The site on GTP cyclohydrolase 1 posed a mixed chemical problem: covering hydrophobic side chains on helices and strands while accommodating the charged residues and backbone groups around them.

Target sequence: MKQEKTVSATLVNNPALTGRGTCCDDDECLNDPAQLPAEIMESMSESVYTLLEGVGEDPEREGLLKTPERVARSLAFLTRGYRQDPEEMLKKAVFTESYDEMVLVKDIDIFSMCEHHMLPFFGKAHVAYIPDGKIVGLSKLARVVEVFARRLQVQERLTQQIRDAIQDVLHPKGVGVVIEAKHMCMVMRGVEKLNSVTTTSAMSGEFISSESTRGEFLRLIRP

Starting minibinder, 64 residues in three helices: GSFDEDLEEMEDEIDDIFERSKDAEDAFEEAERVAREFFKKYNDPDLFFLFLIYIMAMAAGFRR

Backbone model:
């Protein structure tokens, strides 16, 4: 039995633990469209219970009593991106503006799941574009990255989807996206330390055609 | 200790990591090592896999 303790505001407000997402960027947060129905959540919890039985565990023992709900809730949170429309999110935050220099948001945290093993990969995304009459609220770039990351993914596809969403909504002079991530599948296969970083990039427009633009972007995202 | 007592201690340590950390990636890496060593001690890679999902969700939802 777990002893009651004082829990920090950071932990009690974590949306992965409370069942409330970070979806409250618009008026629909009260009826969070990314939240799964209760019957689906129960079905997912029952599936985890079955997995525990299948691997030879007793899901009724004290240490495992909370595990089915905990894992189901975590999976629902990590896959909320399937129930969100990142291009609609961008469109709602677009401004007309003549600014035409590079806009960069770097060091965006990503936590995603590899679709091949359902194992985590995590790290940073760096996103830049050069506007051509339209800009977007900076928080929405990070939000779009999260929407694509909170799906079963392949790092290469995740990188391309972010580039394409920005290109298709803003029609900028160019887009640059770089993802640097560590993959847990290397650790689970007997590698004891997570040292390897996989880097992927996706670019369009001036980020392809202008070596100086690409060079500036790559220099700016260095630690 | 028993498995359940050690599990509770490991969970408390992970809670403390997220309470004191300023960086979600660092918190996840530290929590992952704590969990991996616990489940390696008990030779339970299937439970470790399920617990990884949980600590990753904590990291993904962790905001300062």
């Amino acid at each position: 039995m777990k002893q009651e303790k004082t829990v920090s505001a950071t932990l009690v407000n974590n949306p992965a633990l409370t069942g409330r997402g970070t979806c409250c960027d618009d008026d629909e947060c009260l009826n969070d469209p990314a939240q799964l129905p209760a019957e689906i959540m129960e079905s997912m919890s029952e599936s985890v219970y079955t997995l525990l039985e299948g691997v030879g565990e007793d899901p009724e023992r004290e240490g495992l009593l909370k595990t089915p709900e905990r894992v189901a809730r975590s999976l629902a949170f990590l896959t909320r991106g399937y129930r969100q429309d990142p291009e609609e999110m961008l469109k709602k935050a677009v401004f007309t503006e003549s600014y035409d220099e590079m806009v960069l948001v770097k060091d965006i945290d990503i936590f995603s799941m590899c679709e091949h093993h359902m194992l985590p990969f995590f790290g940073k995304a760096h996103v830049a574009y050069i506007p051509d009459g339209k800009i977007v609220g900076l928080s929405k770039l990070a939000r779009v990255v999260e929407v694509f990351a909170r799906r079963l993914q392949v790092q290469e596809r995740l990188t391309q989807q972010i580039r394409d969403a920005i290109q298709d909504v803003l029609h900028p002079k160019g887009v640059g996206v770089v993802i640097e991530a560590k993959h847990m599948c290397m650790v689970m296969r007997g590698v004891e330390k997570l040292n390897s970083v996989t880097t992927t990039s996706a670019m369009s427009g001036e980020f392809i055609s202008s070596e100086s633009t690409r060079g500036e972007f790559l220099r700016l995202i260095r630690p | 200790g028993s498995f359940d007592e050690d599990l509770e201690e490991m969970e408390d340590e992970i809670d403390d990591i997220f309470e004191r950390s300023k960086d979600a990636e660092d918190a996840f890496e530290e929590a992952e090592r704590v969990a991996r060593e616990f489940f390696k001690k008990y030779n339970d890679p299937d439970l470790f896999f399920l617990f990884l999902i949980y600590i990753m969700a904590m990291a993904a939802g962790f905001r300062r």

All structures and binding effects described here were computed, not measured. Each trial mutated the best design so far, called the reference. Mutated residues always belong to the binder, and the partners they touched belong to the target.

## Trial 1: positions 49 and 61

Phe49, which lay against Met118 and Leu119, was mutated to Trp, and Gly61, which grazed Phe77, to Ala. The pair was predicted to impair binding and was dropped. Trp49 hydrogen-bonded to the Met118 backbone and Ala61 met Phe77, but the binder's first helix lost contacts with Lys5, Ser8 and Leu11, perhaps outweighing those gains.

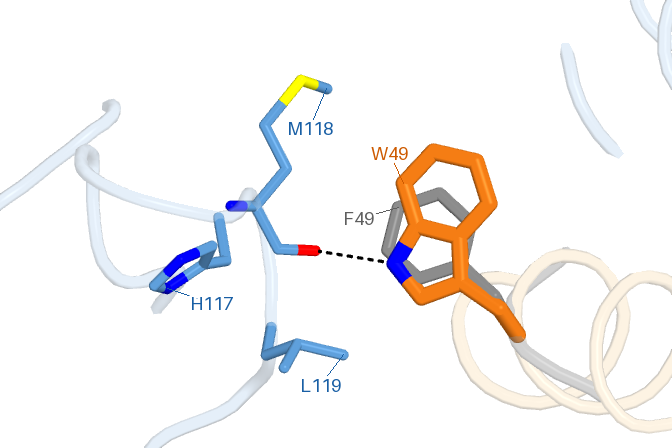
Phe49 to Trp beside target His117, Met118 and Leu119, with the old side chain gray, the new one orange and target residues blue. Only one of the repeated predictions is pictured each time, with dashes for its possible hydrogen bonds; the description keeps to bonds found in a majority of the models.

## Trial 2: positions 8 and 54

Glu8, without a steady partner, became Tyr, while Tyr54, against Leu17 and Arg70, became Phe. The variant was inferior by the score. Tyr8 reached Gln3 and Phe54 added Leu11, but binder Asp12 lost its salt bridge to Lys5, a possible cause.

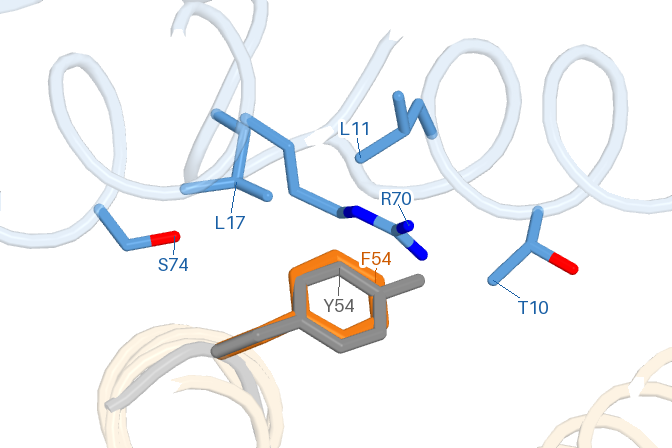
Tyr54 to Phe near target Leu11, Leu17 and Arg70.

## Trial 3: positions 4, 12 and 16

The mutations were Asp4 to Leu, Asp12 to Gly and Asp16 to Glu. Asp4 had engaged Arg61 and the Gly63 backbone, Asp12 had paired with Lys5, and Asp16 had no steady partner. The set was predicted to destabilize the complex greatly. Leu4 touched Val7 and Glu62, but both salt bridges vanished, and glycine may have loosened the helix.

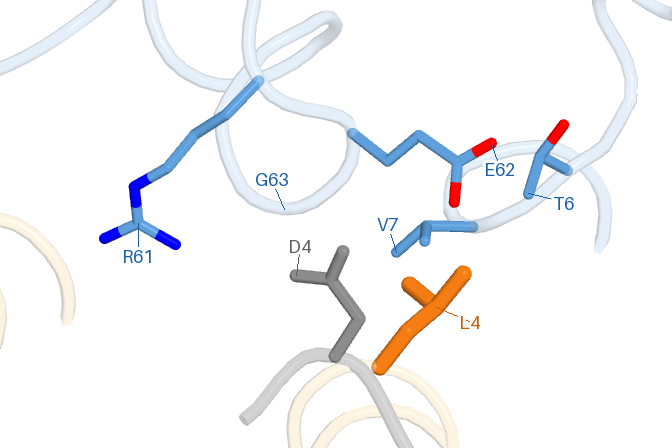
Asp4 to Leu near target Val7, Arg61, Glu62 and Gly63.

## Trial 4: positions 3, 7 and 28

Phe3, on Arg61, went to Asp; Leu7, on Gly63, to Asn; and Phe28, among Phe111, Pro120 and Phe122, to Lys. Binding was predicted to be severely impaired. The binder could not be placed reliably, plausibly because three hydrophobic contacts had turned polar, with lysine facing a nonpolar strand surface.

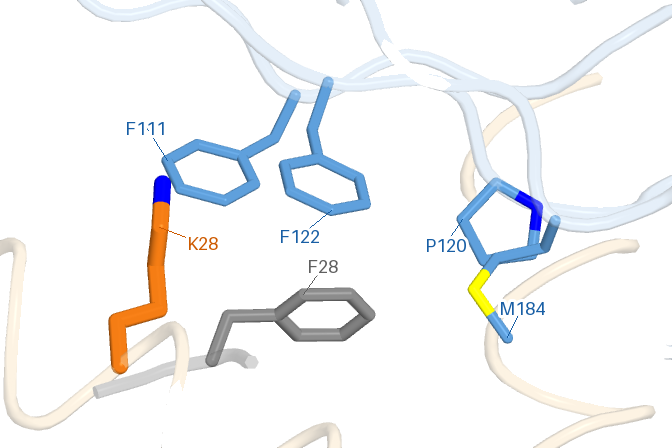
Phe28 to Lys, laid onto the reference pose, near target Phe111, Pro120 and Phe122.

## Trial 5: positions 29 and 50

Glu29, which touched Phe122 and paired with Lys182, became Ile. Leu50, against target Leu52 and Val71, became Val. The result was far inferior by the score. Ile29 kept Phe122 without the salt bridge, and Val50 scarcely reached its neighbours. A shorter side chain, less suited to helices, probably left that patch underfilled.

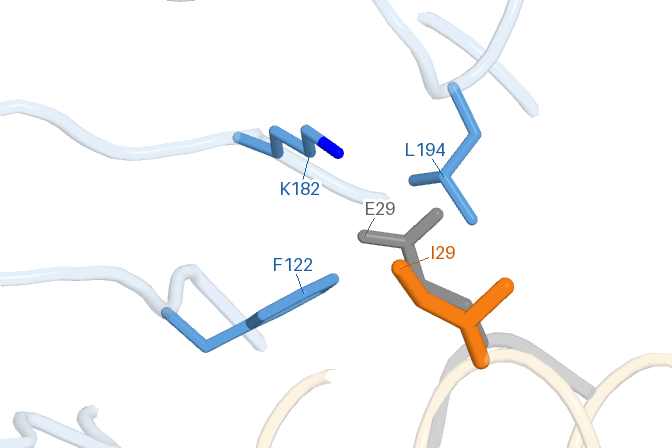
Glu29 to Ile near target Phe122 and Lys182.

## Trial 6: positions 57 and 61

Ala57, resting on Ser74 and Leu78, was changed to Gly, and Gly61, near Phe77, to Pro. These mutations were predicted to destabilize the complex strongly. No dependable binding arrangement emerged; both replacements disfavor helices and may have disrupted the end of the binder's third.

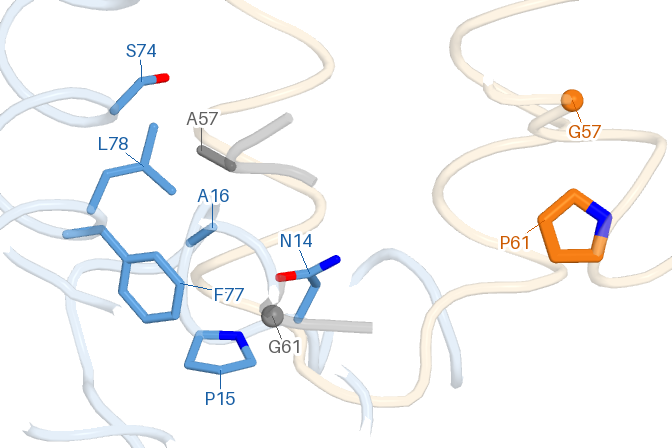
Ala57 to Gly and Gly61 to Pro, laid onto the reference pose, near target Ser74, Phe77 and Leu78.

## Trial 7: positions 46 and 49

Asp46, beside Val55, became Leu, and Phe49, on Met118 and Leu119, became His. Together they were predicted to improve binding, and the variant replaced the starting design as the reference. Leu46 gave Val55 a nonpolar partner, while His49 kept Leu119 and hydrogen-bonded to the backbones of His117 and Met118. Either change could explain the gain.

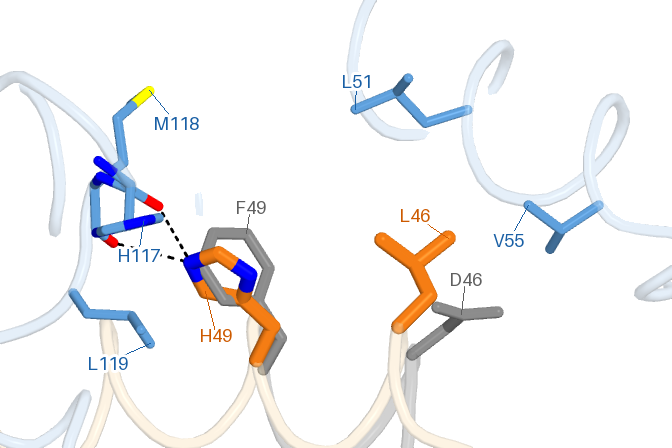
Phe49 to His and Asp46 to Leu near target Val55, His117 and Met118.

## Trial 8: positions 7, 23 and 51

Leu7, on Gly63, went to Gln; Asp23, near the like-charged Asp109, to Ser; and Phe51, which brushed Arg70, to Lys. Predicted binding hardly moved, so the reference stayed. Gln7 gained a hydrogen bond to Gly63 as binder Asp4 lost one, and repulsion relieved at Asp109 may have reappeared between Lys51 and Arg70.

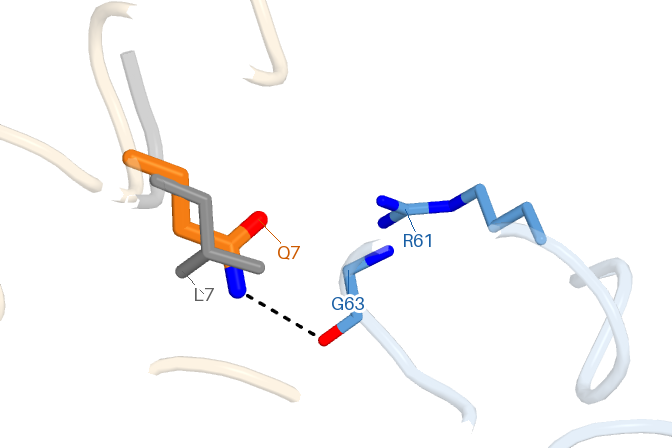
Leu7 to Gln near target Arg61 and Gly63.

## Trial 9: positions 25, 48 and 54

Glu25, on Phe122 and close to Asp109, became Ile; Phe48, on Met188, became Tyr; and Tyr54, on Leu17 and Arg70, became Glu. Superior by the score, this design became the reference. Ile25 spread across Asp109, Phe111, Phe122 and Gly123, Tyr48 kept Met188, and Glu54 formed a salt bridge with Arg70. Better nonpolar coverage and charge matching may both have contributed.

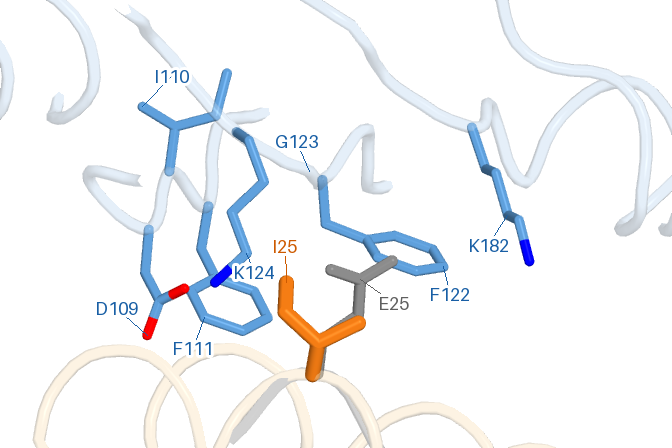
Glu25 to Ile near target Asp109, Phe111 and Phe122.

## Trial 10: positions 29 and 49

Tyrosine replaced both Glu29, the partner of Phe122 and Lys182, and His49, bonded to His117 and Met118. This was predicted to impair binding and was not kept. Tyr29 moved to Leu194, and Tyr49 held Met118 but not His117. The lost polar interactions were a likely cost.

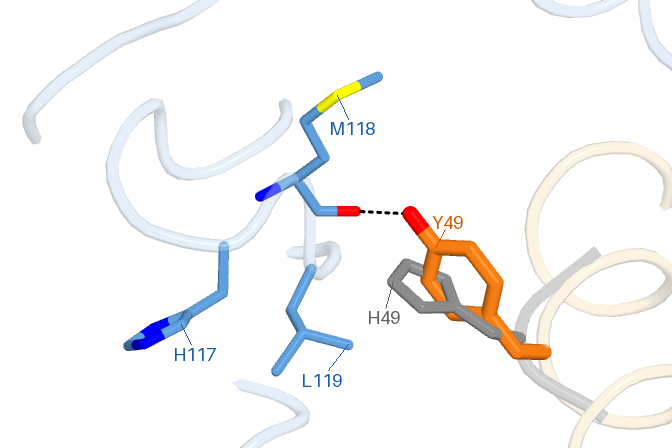
His49 to Tyr near target His117, Met118 and Leu119.

## Trial 11: positions 3, 11 and 15

Phe3, on Arg61, was mutated to Leu; Glu11, paired with Arg70, to Asp; and Asp15, skimming Val7, to Asn. The variant was level by the score and was set aside. Leu3 kept Arg61, while Asp11 and Asn15 made only glancing contacts. The Glu11 salt bridge seemed dispensable, perhaps because binder Glu54 also engaged Arg70.

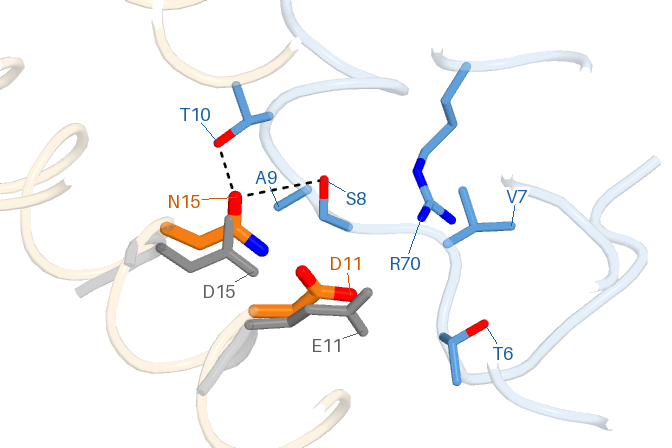
Asp15 to Asn and Glu11 to Asp near target Thr6, Thr10 and Arg70.

## Trial 12: positions 46, 47 and 54

Leu46, against target Leu51, Leu52 and Val55, became Phe; Leu47, on Leu64, became Lys; and Glu54, paired with Arg70, became Phe. Predicted stability was similar, and the reference stood. Phe46 kept the same partners, Lys47 paired with Glu57 but approached Arg61, and Phe54 lay against Leu17 and Arg70. Gains and losses apparently balanced.

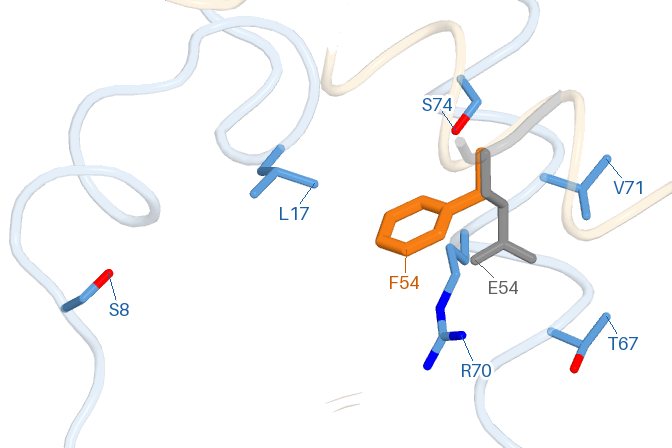
Glu54 to Phe near target Leu17, Arg70 and Val71.

## Trial 13: positions 29 and 48

Glu29, contacting Phe122 and Lys182, went to Lys, and Tyr48, on Met188, to Pro. Neither superior nor inferior by the score, the pair was not adopted. Lys29 faced a like charge and Pro48 lost Met188, but the binder shifted and found Glu57, Val55 and Arg73 through other residues, possibly compensating.

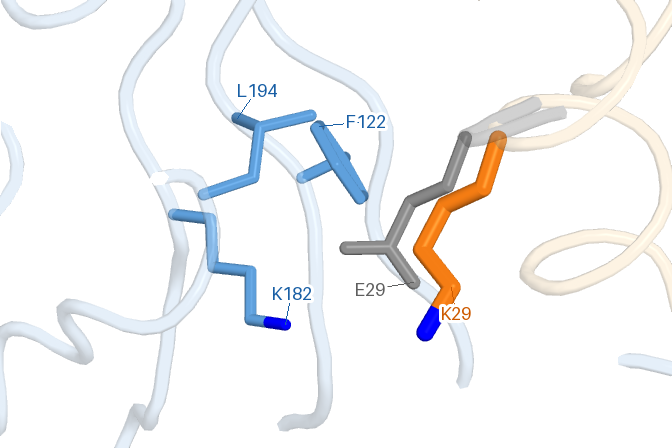
Glu29 to Lys near target Phe122 and Lys182.

## Trial 14: positions 45 and 56

Pro45, lacking a lasting contact, became Glu. Met56, amid Leu78, Phe111, Ser112, Met113 and Pro120, became Leu. Binding was predicted to stay much the same, leaving the reference in place. Glu45 found no partner, and Leu56 kept all but Ser112, suggesting that leucine filled the pocket adequately.

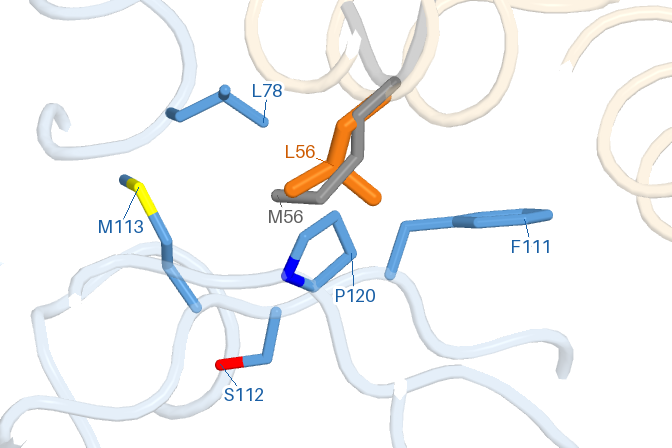
Met56 to Leu near target Leu78, Phe111 and Met113.

## Trial 15: positions 3 and 29

Phe3, on Arg61, was changed to Asp, and Glu29, contacting Phe122 and Lys182, to Leu. The variant roughly tied by the score and was not retained. Asp3 only grazed Arg61, and Leu29 kept Phe122. The Lys182 salt bridge thus looked optional, pointing to Val50 as the likelier problem in trial 5.

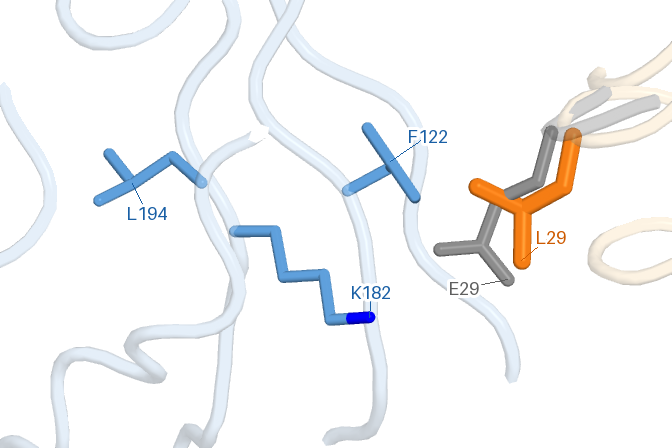
Glu29 to Leu near target Phe122 and Lys182.

## Trial 16: positions 24 and 56

Ala24, on Phe111, became Pro, and Met56, in the pocket around Leu78 and Pro120, again became Leu. The combination was predicted to stabilize the complex and became the reference. Pro24 kept Phe111, and Leu56 touched Leu78, Phe111 and Pro120, so no added contact explained the gain. Given trial 14, proline may have helped by stiffening the start of the second helix, though it was never tested alone.

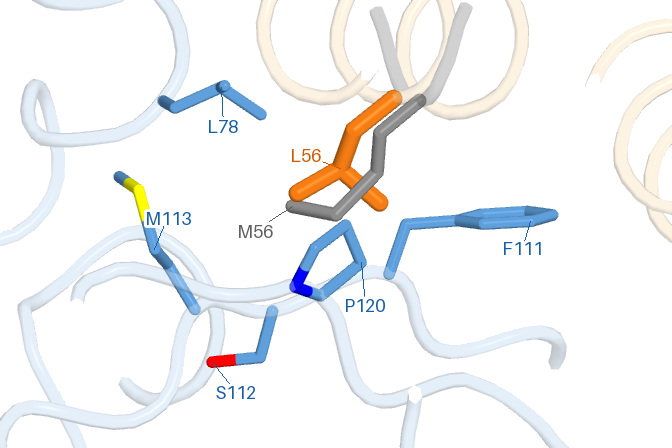
Met56 to Leu near target Leu78, Phe111 and Pro120.

## Trial 17: positions 19 and 60

Glu19, now without a steady partner, went to Trp. Ala60, which touched Phe77 and Phe111 and hydrogen-bonded through its backbone to Arg150, went to Val. The mutations were predicted to impair binding and were discarded. Trp19 found no partner, and Val60 added Leu78 but lost the hydrogen bond, perhaps through crowding.

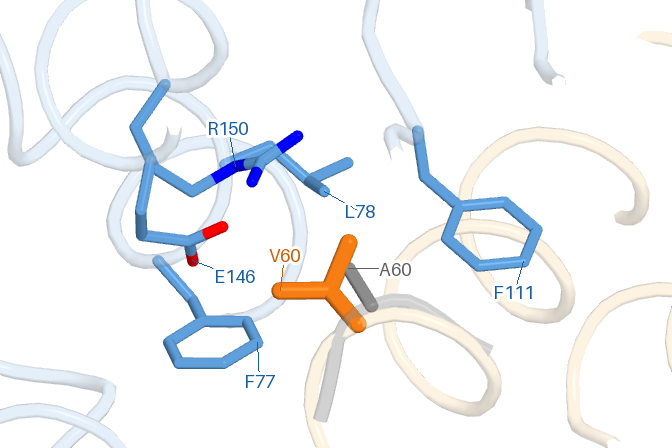
Ala60 to Val near target Phe77, Phe111 and Arg150.

## The resulting design

The best design came from trial 16 and was far superior to the start by the score, with a confidently predicted interface. It carried Ala24 to Pro, Glu25 to Ile, Asp46 to Leu, Phe48 to Tyr, Phe49 to His, Tyr54 to Glu and Met56 to Leu.

Final sequence: GSFDEDLEEMEDEIDDIFERSKDPIDAFEEAERVAREFFKKYNDPLLYHLFLIEILAMAAGFRR

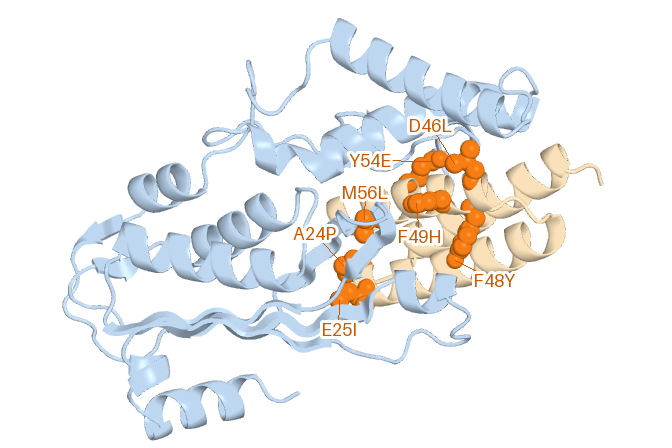
The final complex, with the target pale blue, the binder pale orange and side chains that differ from the start as orange spheres.

Mutations always came in groups, so preferences at single positions remained inferences. The predictions favored nonpolar binder residues at 24, 25 and 28 over the target's strand surface around Phe111 and Phe122, and leucine at 46, 50 and 56 along the third helix. They also favored histidine at 49 to reach the His117 and Met118 backbones, alanine at 57 and 60, and acidic partners for target Arg61 and Arg70, although position 54 also tolerated phenylalanine.

The predictions disfavored designs with a charge at 28, a shortened side chain at 50, larger rings at 49 or added bulk at 60. They also argued against removing binder Asp4 and Asp12 together, and against pairing glycine at 57 with proline at 61.